Q: The target is an acetyltransferase-like isoleucine patch superfamily enzyme from Pseudomonadota.

Target sequence: MKVLVSNRWVVIFLYSLYSYCSNLLWVVLDMLPKFLRDLVFKLLFKKFGQGGMLDYRCFVRYPWRVSIGNNVDINRGCELYSSMQTTEGVIVLEDHVVLGPGVIIFSSSHDYGALDLPDISSPVRICRHAWVGGKSIILPGVVIGEGAVVGAGSVVTKDVPPYCVAVGNPARVIKKRQLNSEDA

Starting minibinder: SRRERARRRLRRNASRNWTDEDYYEYFVAEAADDPDDEERYLELYIDLGGDADEFYRRVQELR

Co-folded model of the target and the binder:
């Protein structure tokens, strides 16, 4: 009785405290100008590169498990849910990645093959020059290849090969990306 | 399985320049894994200059 009740009660209490403090931090960050936000981001994230912007109204869980390269734009309202469950629960955004508004990335999930839904985690990597359209959801373990495009509102459950366009829920590759002659 | 190994190999190379064969391997592996998507992957394979008979043969080898 008291062991199970105490453990669950303690876990919920500790998480609620973390959740409150984390929420307060992100509210405060939303009150600061970019240059101050970026200084704090360099301390919080595993890597926070130059030249881009993590926009307002975003949230990052466990930012020390998230690497953000150079010239990365993370538009308004994006949410990045990394994991502390394993070393595998990281999120990596390589150089020149663009996340449209309201994109959600998960590197954590639950194993639905068991009724108690144990935690699992798998890395997410979004490779250089990839563009994830707004309101898309990226699931754990997904690799978005270099130069790939994810159409807005997609749910990405599988890898997207380099320079391909994927759309839908679940997202499917619909074509190879055509680059302008200047960029080819 | 061969499909899983092929998919893992392609994932490791997600940031390098892919040749037509890299795309062919990926499309074939995905089609073998999900028959409902086979026609879509065939179209992608052909759009890159691939042969339809070769596609079906390669998919059958993974199934």
């Amino acid at each position: 009785m008291k062991v199970l009740v105490s453990n669950r009660w303690v876990v919920i209490f500790l998480y609620s405290l973390y959740s409150y403090c984390s929420n307060l931090l992100w509210v405060v960050l939303d009150m600061l100008p970019k240059f101050l936000r970026d200084l704090v981001f360099k301390l919080l994230f595993k890597k926070f590169g130059q030249g881009g912007m993590l926009d307002y109204r975003c949230f990052v869980r466990y930012p020390w498990r998230v690497s953000i390269g150079n010239n990365v734009d993370i538009n308004r309202g994006c949410e990045l849910y990394s994991s502390m469950q394993t070393t595998e629960g990281v999120i990596v955004l390589e150089d020149h990645v663009v996340l449209g508004p309201g994109v959600i990335i998960f590197s954590s999930s639950h194993d639905y093959g068991a009724l108690d839904l144990p935690d699992i985690s798998s890395p997410v990597r979004i490779c250089r020059h990839a563009w994830v359209g707004g309101k898309s959801i990226i699931l754990p373990g997904v690799v978005i290849g270099e130069g790939a495009v994810v159409g807005a509102g997609s749910v990405v459950t599988k890898d997207v090969p380099p320079y391909c366009v994927a759309v839908g829920n679940p997202a499917r590759v619909i074509k190879k990306r055509q680059l302008n002659s200047e960029d080819a | 399985s061969r499909r899983e190994r092929a998919r893992r190999r392609l994932r490791r190379n997600a940031s390098r320049n892919w040749t037509d064969e890299d795309y062919y391997e990926y499309f074939v592996a995905e089609a073998a894994d999900d028959p409902d998507d086979e026609e879509r992957y065939l179209e992608l394979y052909i759009d890159l200059g691939g042969d339809a008979d070769e596609f079906y043969r390669r998919v059958q080898e993974l199934r």

A: All structures and effects on binding here are a model's predictions, plausible but not measured.

Q: What does the binder swap S15G do?

A: Predicted binding is essentially unchanged. This loop serine hydrogen-bonds to target E94 and R125, whereas glycine only grazes target E146, so those bonds appear dispensable. The starting design remains the incumbent, the design to beat.

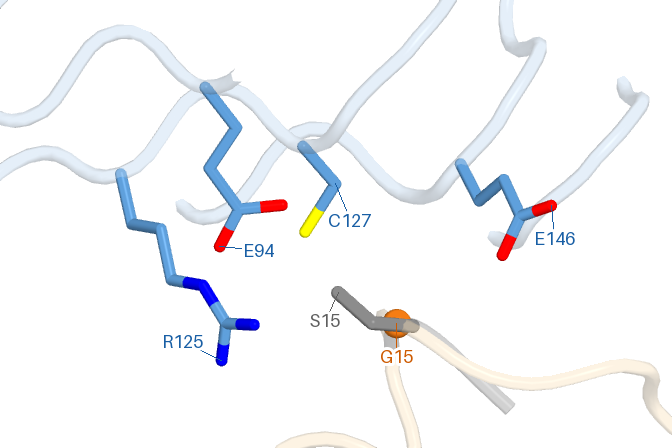
S15G, with the old side chain gray, the new residue orange, and target E94, R125, C127 and E146 blue. These views use one predicted model apiece and draw its polar contacts as dashes; the description keeps to bonds found in a majority of the models.

Q: And L44Y, in helix 3?

A: It comes out behind in the prediction and is dropped. Leucine rests against target V173 and K175, but with tyrosine the binder has no reliable placement. The larger ring may fit poorly against that strand.

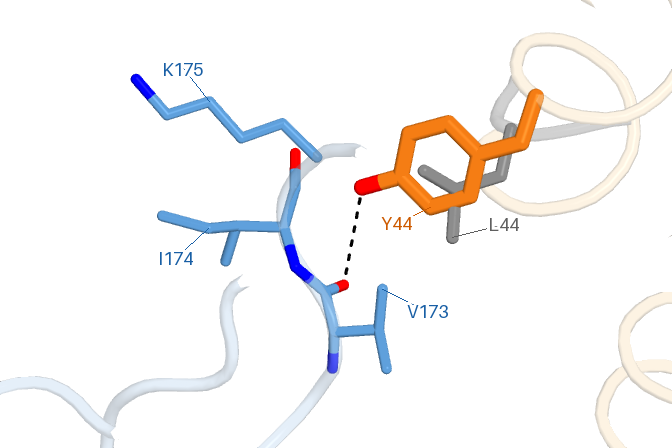
L44Y beside target V173, I174 and K175.

Q: How about S15L/D33Y/R40Y/L44E?

A: Predicted affinity falls sharply, and the binding mode becomes uncertain. The variant replaces the hydrogen-bonding serine, the aspartate paired with target K158, the arginine lying against target R172, and the leucine covering target V173. No single swap can be blamed, and none is kept.

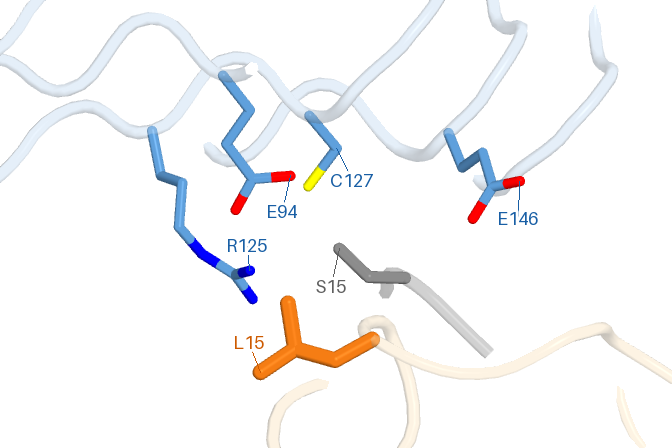
S15L, with the variant overlaid on the earlier pose, near target E94, R125, C127 and E146.

Q: What happens when R12D reverses a charge in helix 1?

A: It is predicted to be harmless, but earns no place in the incumbent. Arginine only brushes target R125, and aspartate makes no lasting contact, suggesting a peripheral position. Binder S15 loses its hydrogen bond to target E94 at no evident cost.

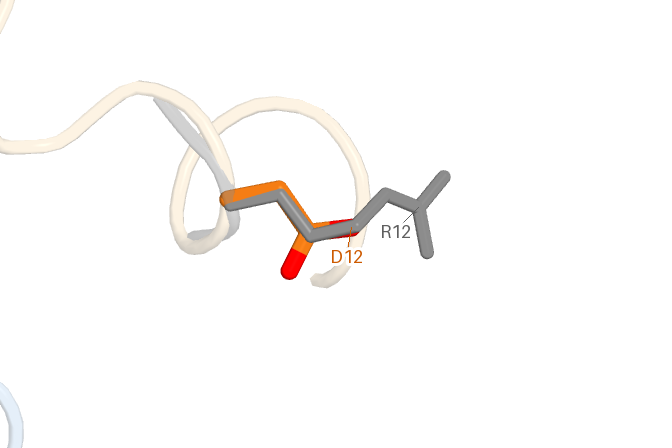
R12D, with no target residue close enough to draw.

Q: What about Y26N, in helix 2?

A: Predicted binding stays about level, and the incumbent stands. Tyrosine hydrogen-bonds to the backbone of target D159 and leans on target P161, while asparagine scarcely reaches that proline. Binder R16 gains a backbone hydrogen bond to target E146, and binder S15 loses its bond to target E94. The ring seems optional.

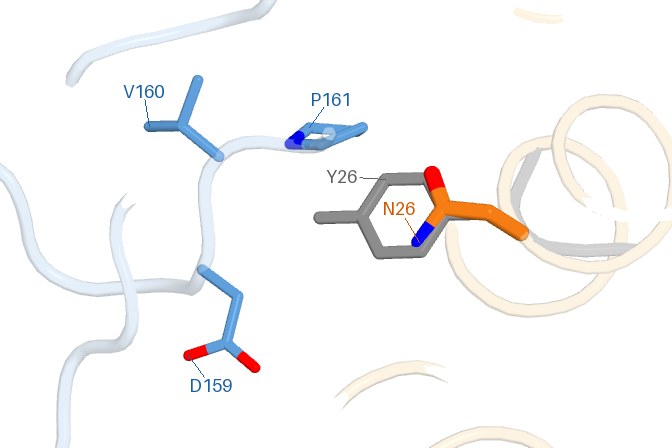
Y26N beside target D159, V160 and P161.

Q: How does the loop swap N17E fare?

A: Predicted affinity rises, making this variant the incumbent. Asparagine has no steady partner, but glutamate lies against target Y163 and forms a salt bridge with target K176. Its extra length and negative charge probably let it engage that lysine. Binder R16 also gains a backbone hydrogen bond to target E146.

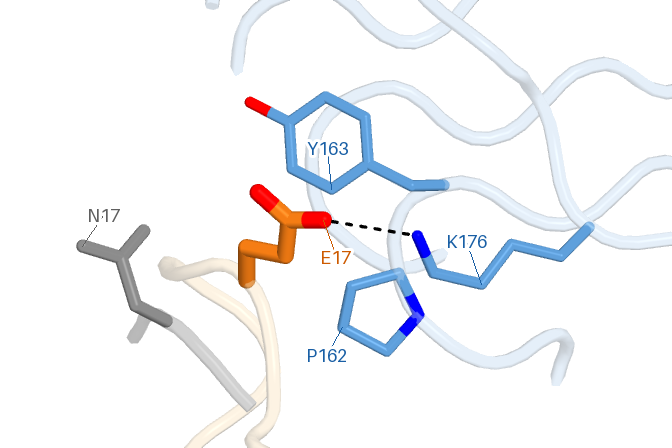
N17E beside target P162, Y163 and K176.

Q: With E17 in place, what does A14R do in the same loop?

A: It comes out far behind in the prediction and is discarded. Alanine's backbone hydrogen bond to the backbone of target E146 disappears, and arginine presses against target R125, another positive charge. Among other shifts, binder S15 loses its bonds to target E94 and R125. Repulsion plausibly displaces the loop.

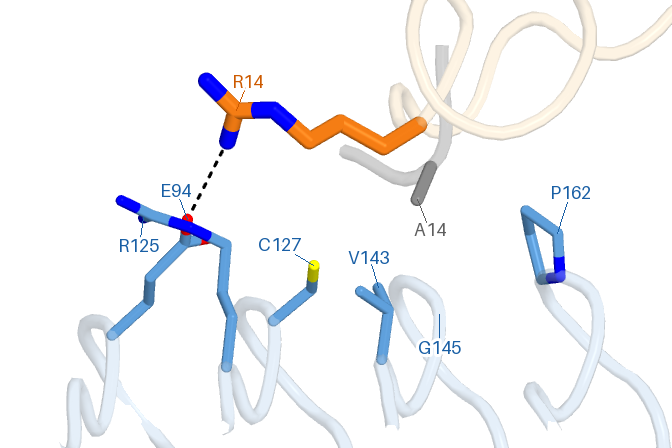
A14R among target E94, R125, V143, G145 and P162.

Q: And Y23Q, in helix 2?

A: Predicted binding is greatly reduced, so Y23 stays. The tyrosine hydrogen-bonds to the backbone of target P162 and nestles against target C164 and K176. With glutamine, no dependable pose emerges. Glutamine can form hydrogen bonds too, but presumably cannot replace the ring's reach and broad surface.

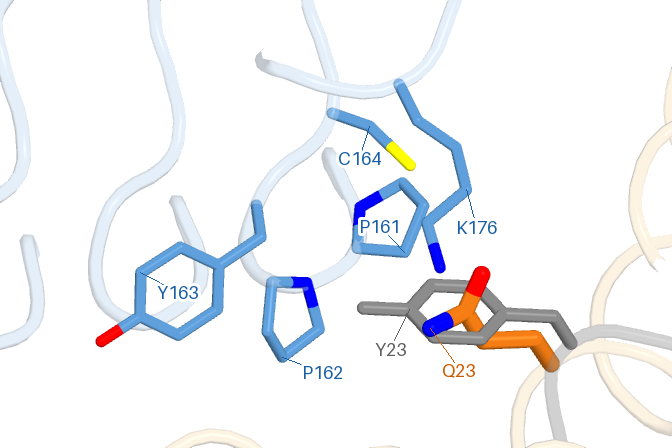
Y23Q beside target P162, C164 and K176.

Q: What comes of R11F/N13W/Y23I/R40Y?

A: The set is predicted to be very harmful and is not adopted. In helix 1, R11 had paired with target D159 and bonded to the backbone of target G141, while N13 only skimmed target P162. Binder R40, which in the incumbent bonds to the backbone of target V173, goes too, as does Y23. The new contacts are uncertain. Losing the tyrosine is a reasonable suspect given Y23Q, though its share is not isolated.

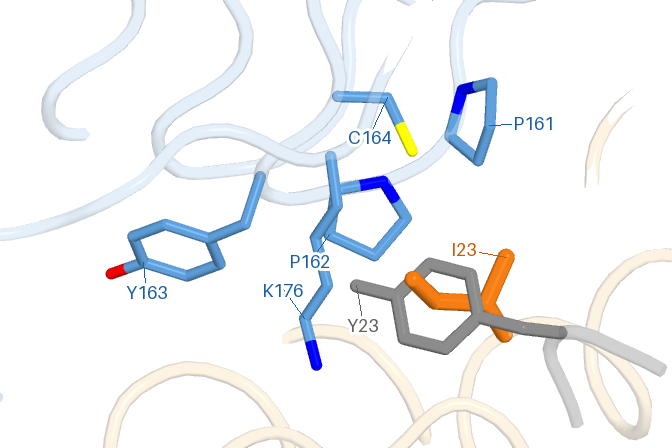
Y23I beside target P162, C164 and K176.

Q: How does R16V/R40K/L44E/L48N compare?

A: Predicted affinity falls steeply, with no settled pose, and the incumbent holds. Besides changing loop residue R16, this alters the face of helix 3, where R40 meets target R172, L44 meets target V173 and K175, and L48 meets target K176. Trading leucines for polar residues may cost hydrophobic contact, but the effects cannot be separated.

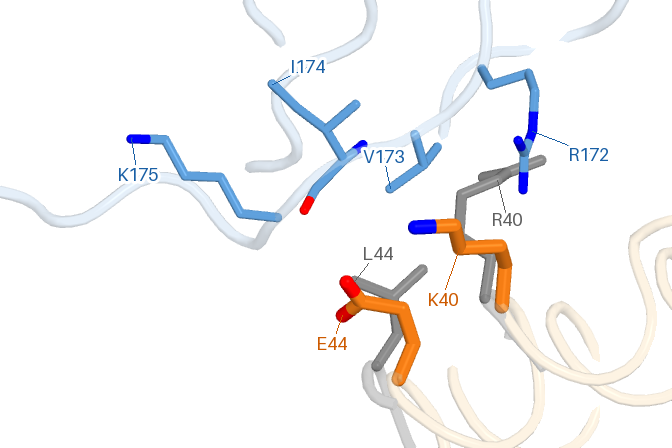
R40K and L44E along target R172, V173, I174 and K175.

Q: What about S15G/E30Q/Q60A/R63Q?

A: This variant lands far behind in the prediction and is set aside, its placement unclear. Binder Q60 and R63, near the C-terminus, had no stable target contacts, and S15G alone was tolerated in the starting design. Neutralizing E30, which forms a salt bridge with target K158, may contribute, although that swap is not tested alone.

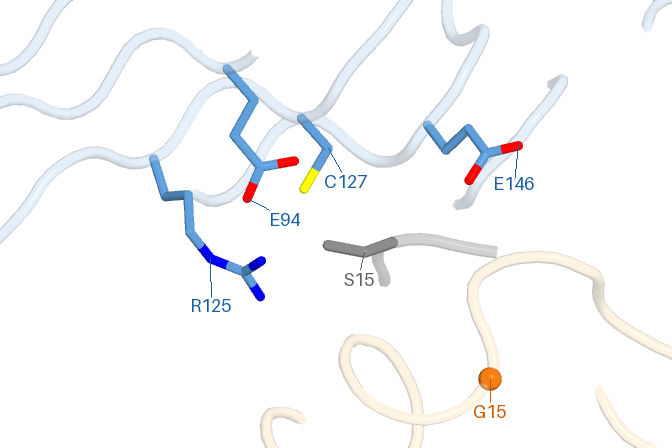
S15G, with the variant superimposed on the earlier pose, near target E94, R125, C127 and E146.

Q: And W18Q, in the loop?

A: It is predicted to be severely harmful, so W18 is retained. Tryptophan covers target P161 and P162, and with glutamine the binder cannot be placed with confidence. Aromatic faces stack well on proline rings, a fit that a flexible amide probably cannot reproduce.

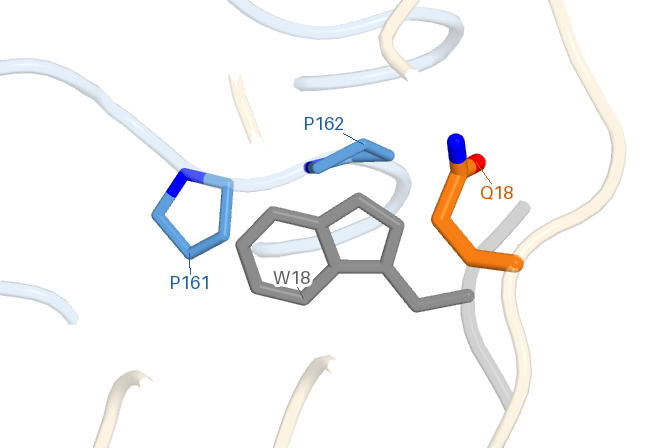
W18Q beside target P161 and P162.

Q: What does A14M do?

A: Predicted binding is improved, and M14 joins E17 in the incumbent. Methionine keeps the backbone hydrogen bond with target E146 and adds contact with target V143, G145, D159 and P162. Its flexible, uncharged chain seems to fill space that alanine leaves empty. The gain comes despite lost hydrogen bonds from binder S15 to target E94 and from binder R16 to target E146.

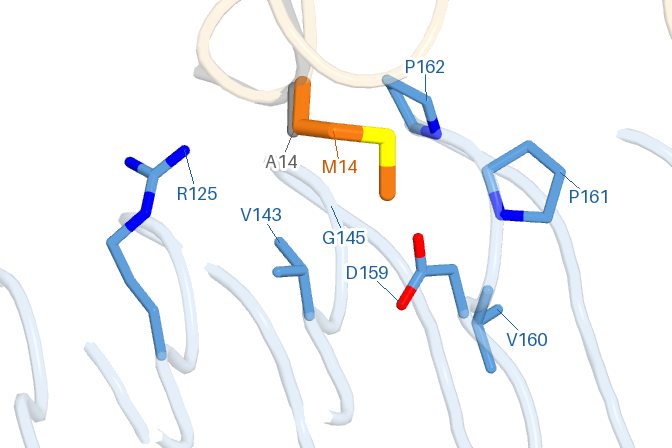
A14M among target V143, G145, D159 and P162.

Q: What if M14Q follows?

A: Predicted affinity falls, so methionine stays. Glutamine preserves the backbone bond and still touches target V143 and G145, but no longer target D159 or P162. A polar amide probably suits this largely nonpolar spot less well. Binder D34 gains a salt bridge with target R172, apparently without making up the difference.

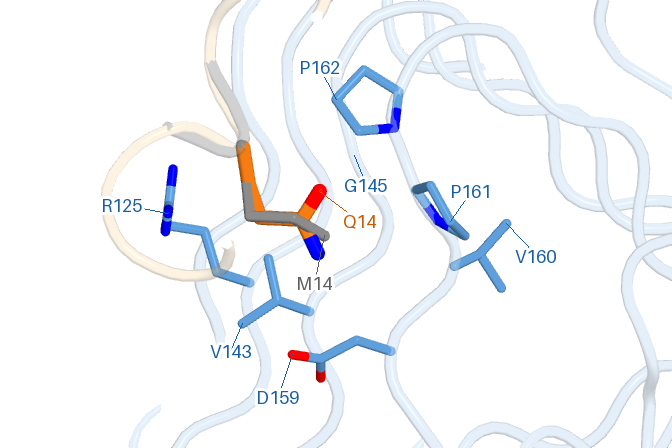
M14Q among target V143, G145, D159 and P162.

Q: How does S15G/D22E/Y24F/E43R fare?

A: It comes out ahead in the prediction and becomes the incumbent. Glycine gives up serine's hydrogen bond to target R125 and only lightly touches target R125, C127 and E146. Binder positions 22 and 24 in helix 2 and 43 in helix 3 make no persistent target contact before or after. The contacts do not explain the gain, which belongs to the set as a whole.

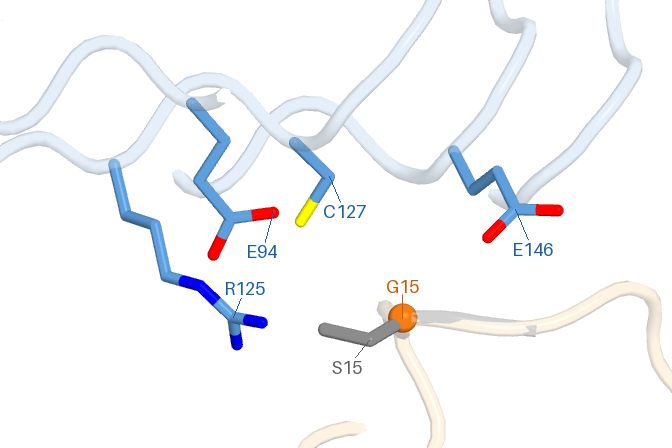
S15G near target E94, R125, C127 and E146.

Q: And E30Y, in helix 2?

A: Predicted binding is reduced, and E30 is kept. Tyrosine rests on target K158 but cannot form glutamate's salt bridge. Contacts appear elsewhere, including binder Y26 with the backbone of target D159 and binder D34 with target R172, yet the lost charge pair seems to matter more.

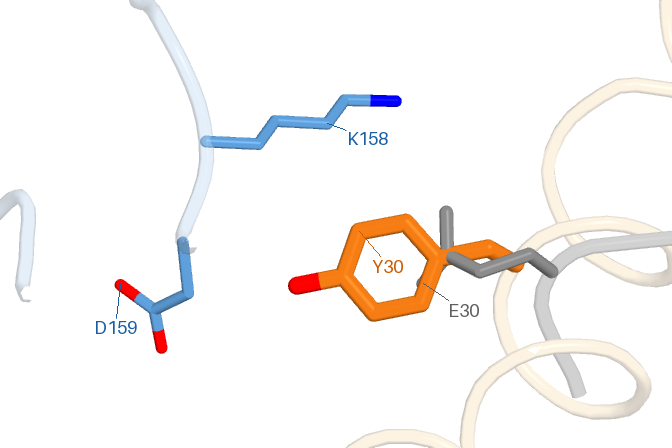
E30Y beside target K158 and D159.

Q: Which design is best overall?

A: The one carrying A14M/S15G/N17E/D22E/Y24F/E43R. It comes out far ahead of the start in the prediction, with a confidently modelled interface.

Final sequence: SRRERARRRLRRNMGREWTDEEYFEYFVAEAADDPDDEERYLRLYIDLGGDADEFYRRVQELR

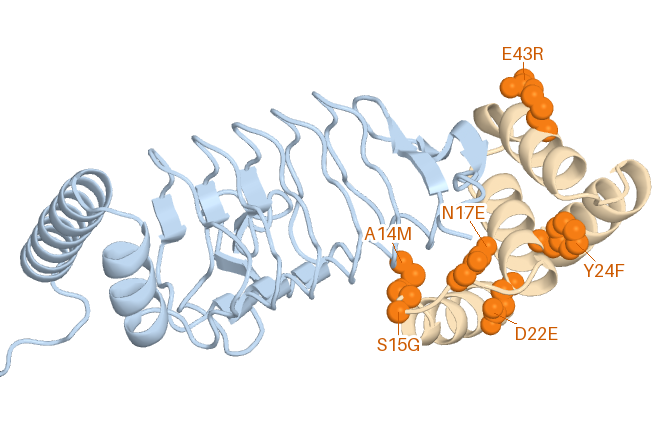
The final complex, with the target pale blue, the binder pale orange, and side chains that differ from the start as orange spheres.

Q: So what does this target want from a binder?

A: The predictions favor nonpolar and aromatic contact around the target's P161 and P162. On the binder, that means methionine at 14 reaching target V143 and P162, tryptophan at 18 over both prolines, and tyrosine at 23 bonding to the backbone of target P162. Further along, leucine at 44 suits target V173 and K175.

They also favor glutamates at binder positions 17 and 30, paired with target K176 and K158 respectively. Binder R11 and D37 form salt bridges with target D159 and R172, and binder R40 bonds to the backbone of target V173, though none of these is tested individually. The original side chains at binder positions 12, 15 and 26 appear to matter less.

The predictions argue against glutamine at binder positions 14, 18 or 23, tyrosine at 30 or 44, and arginine at 14, where it would put a positive charge beside target R125.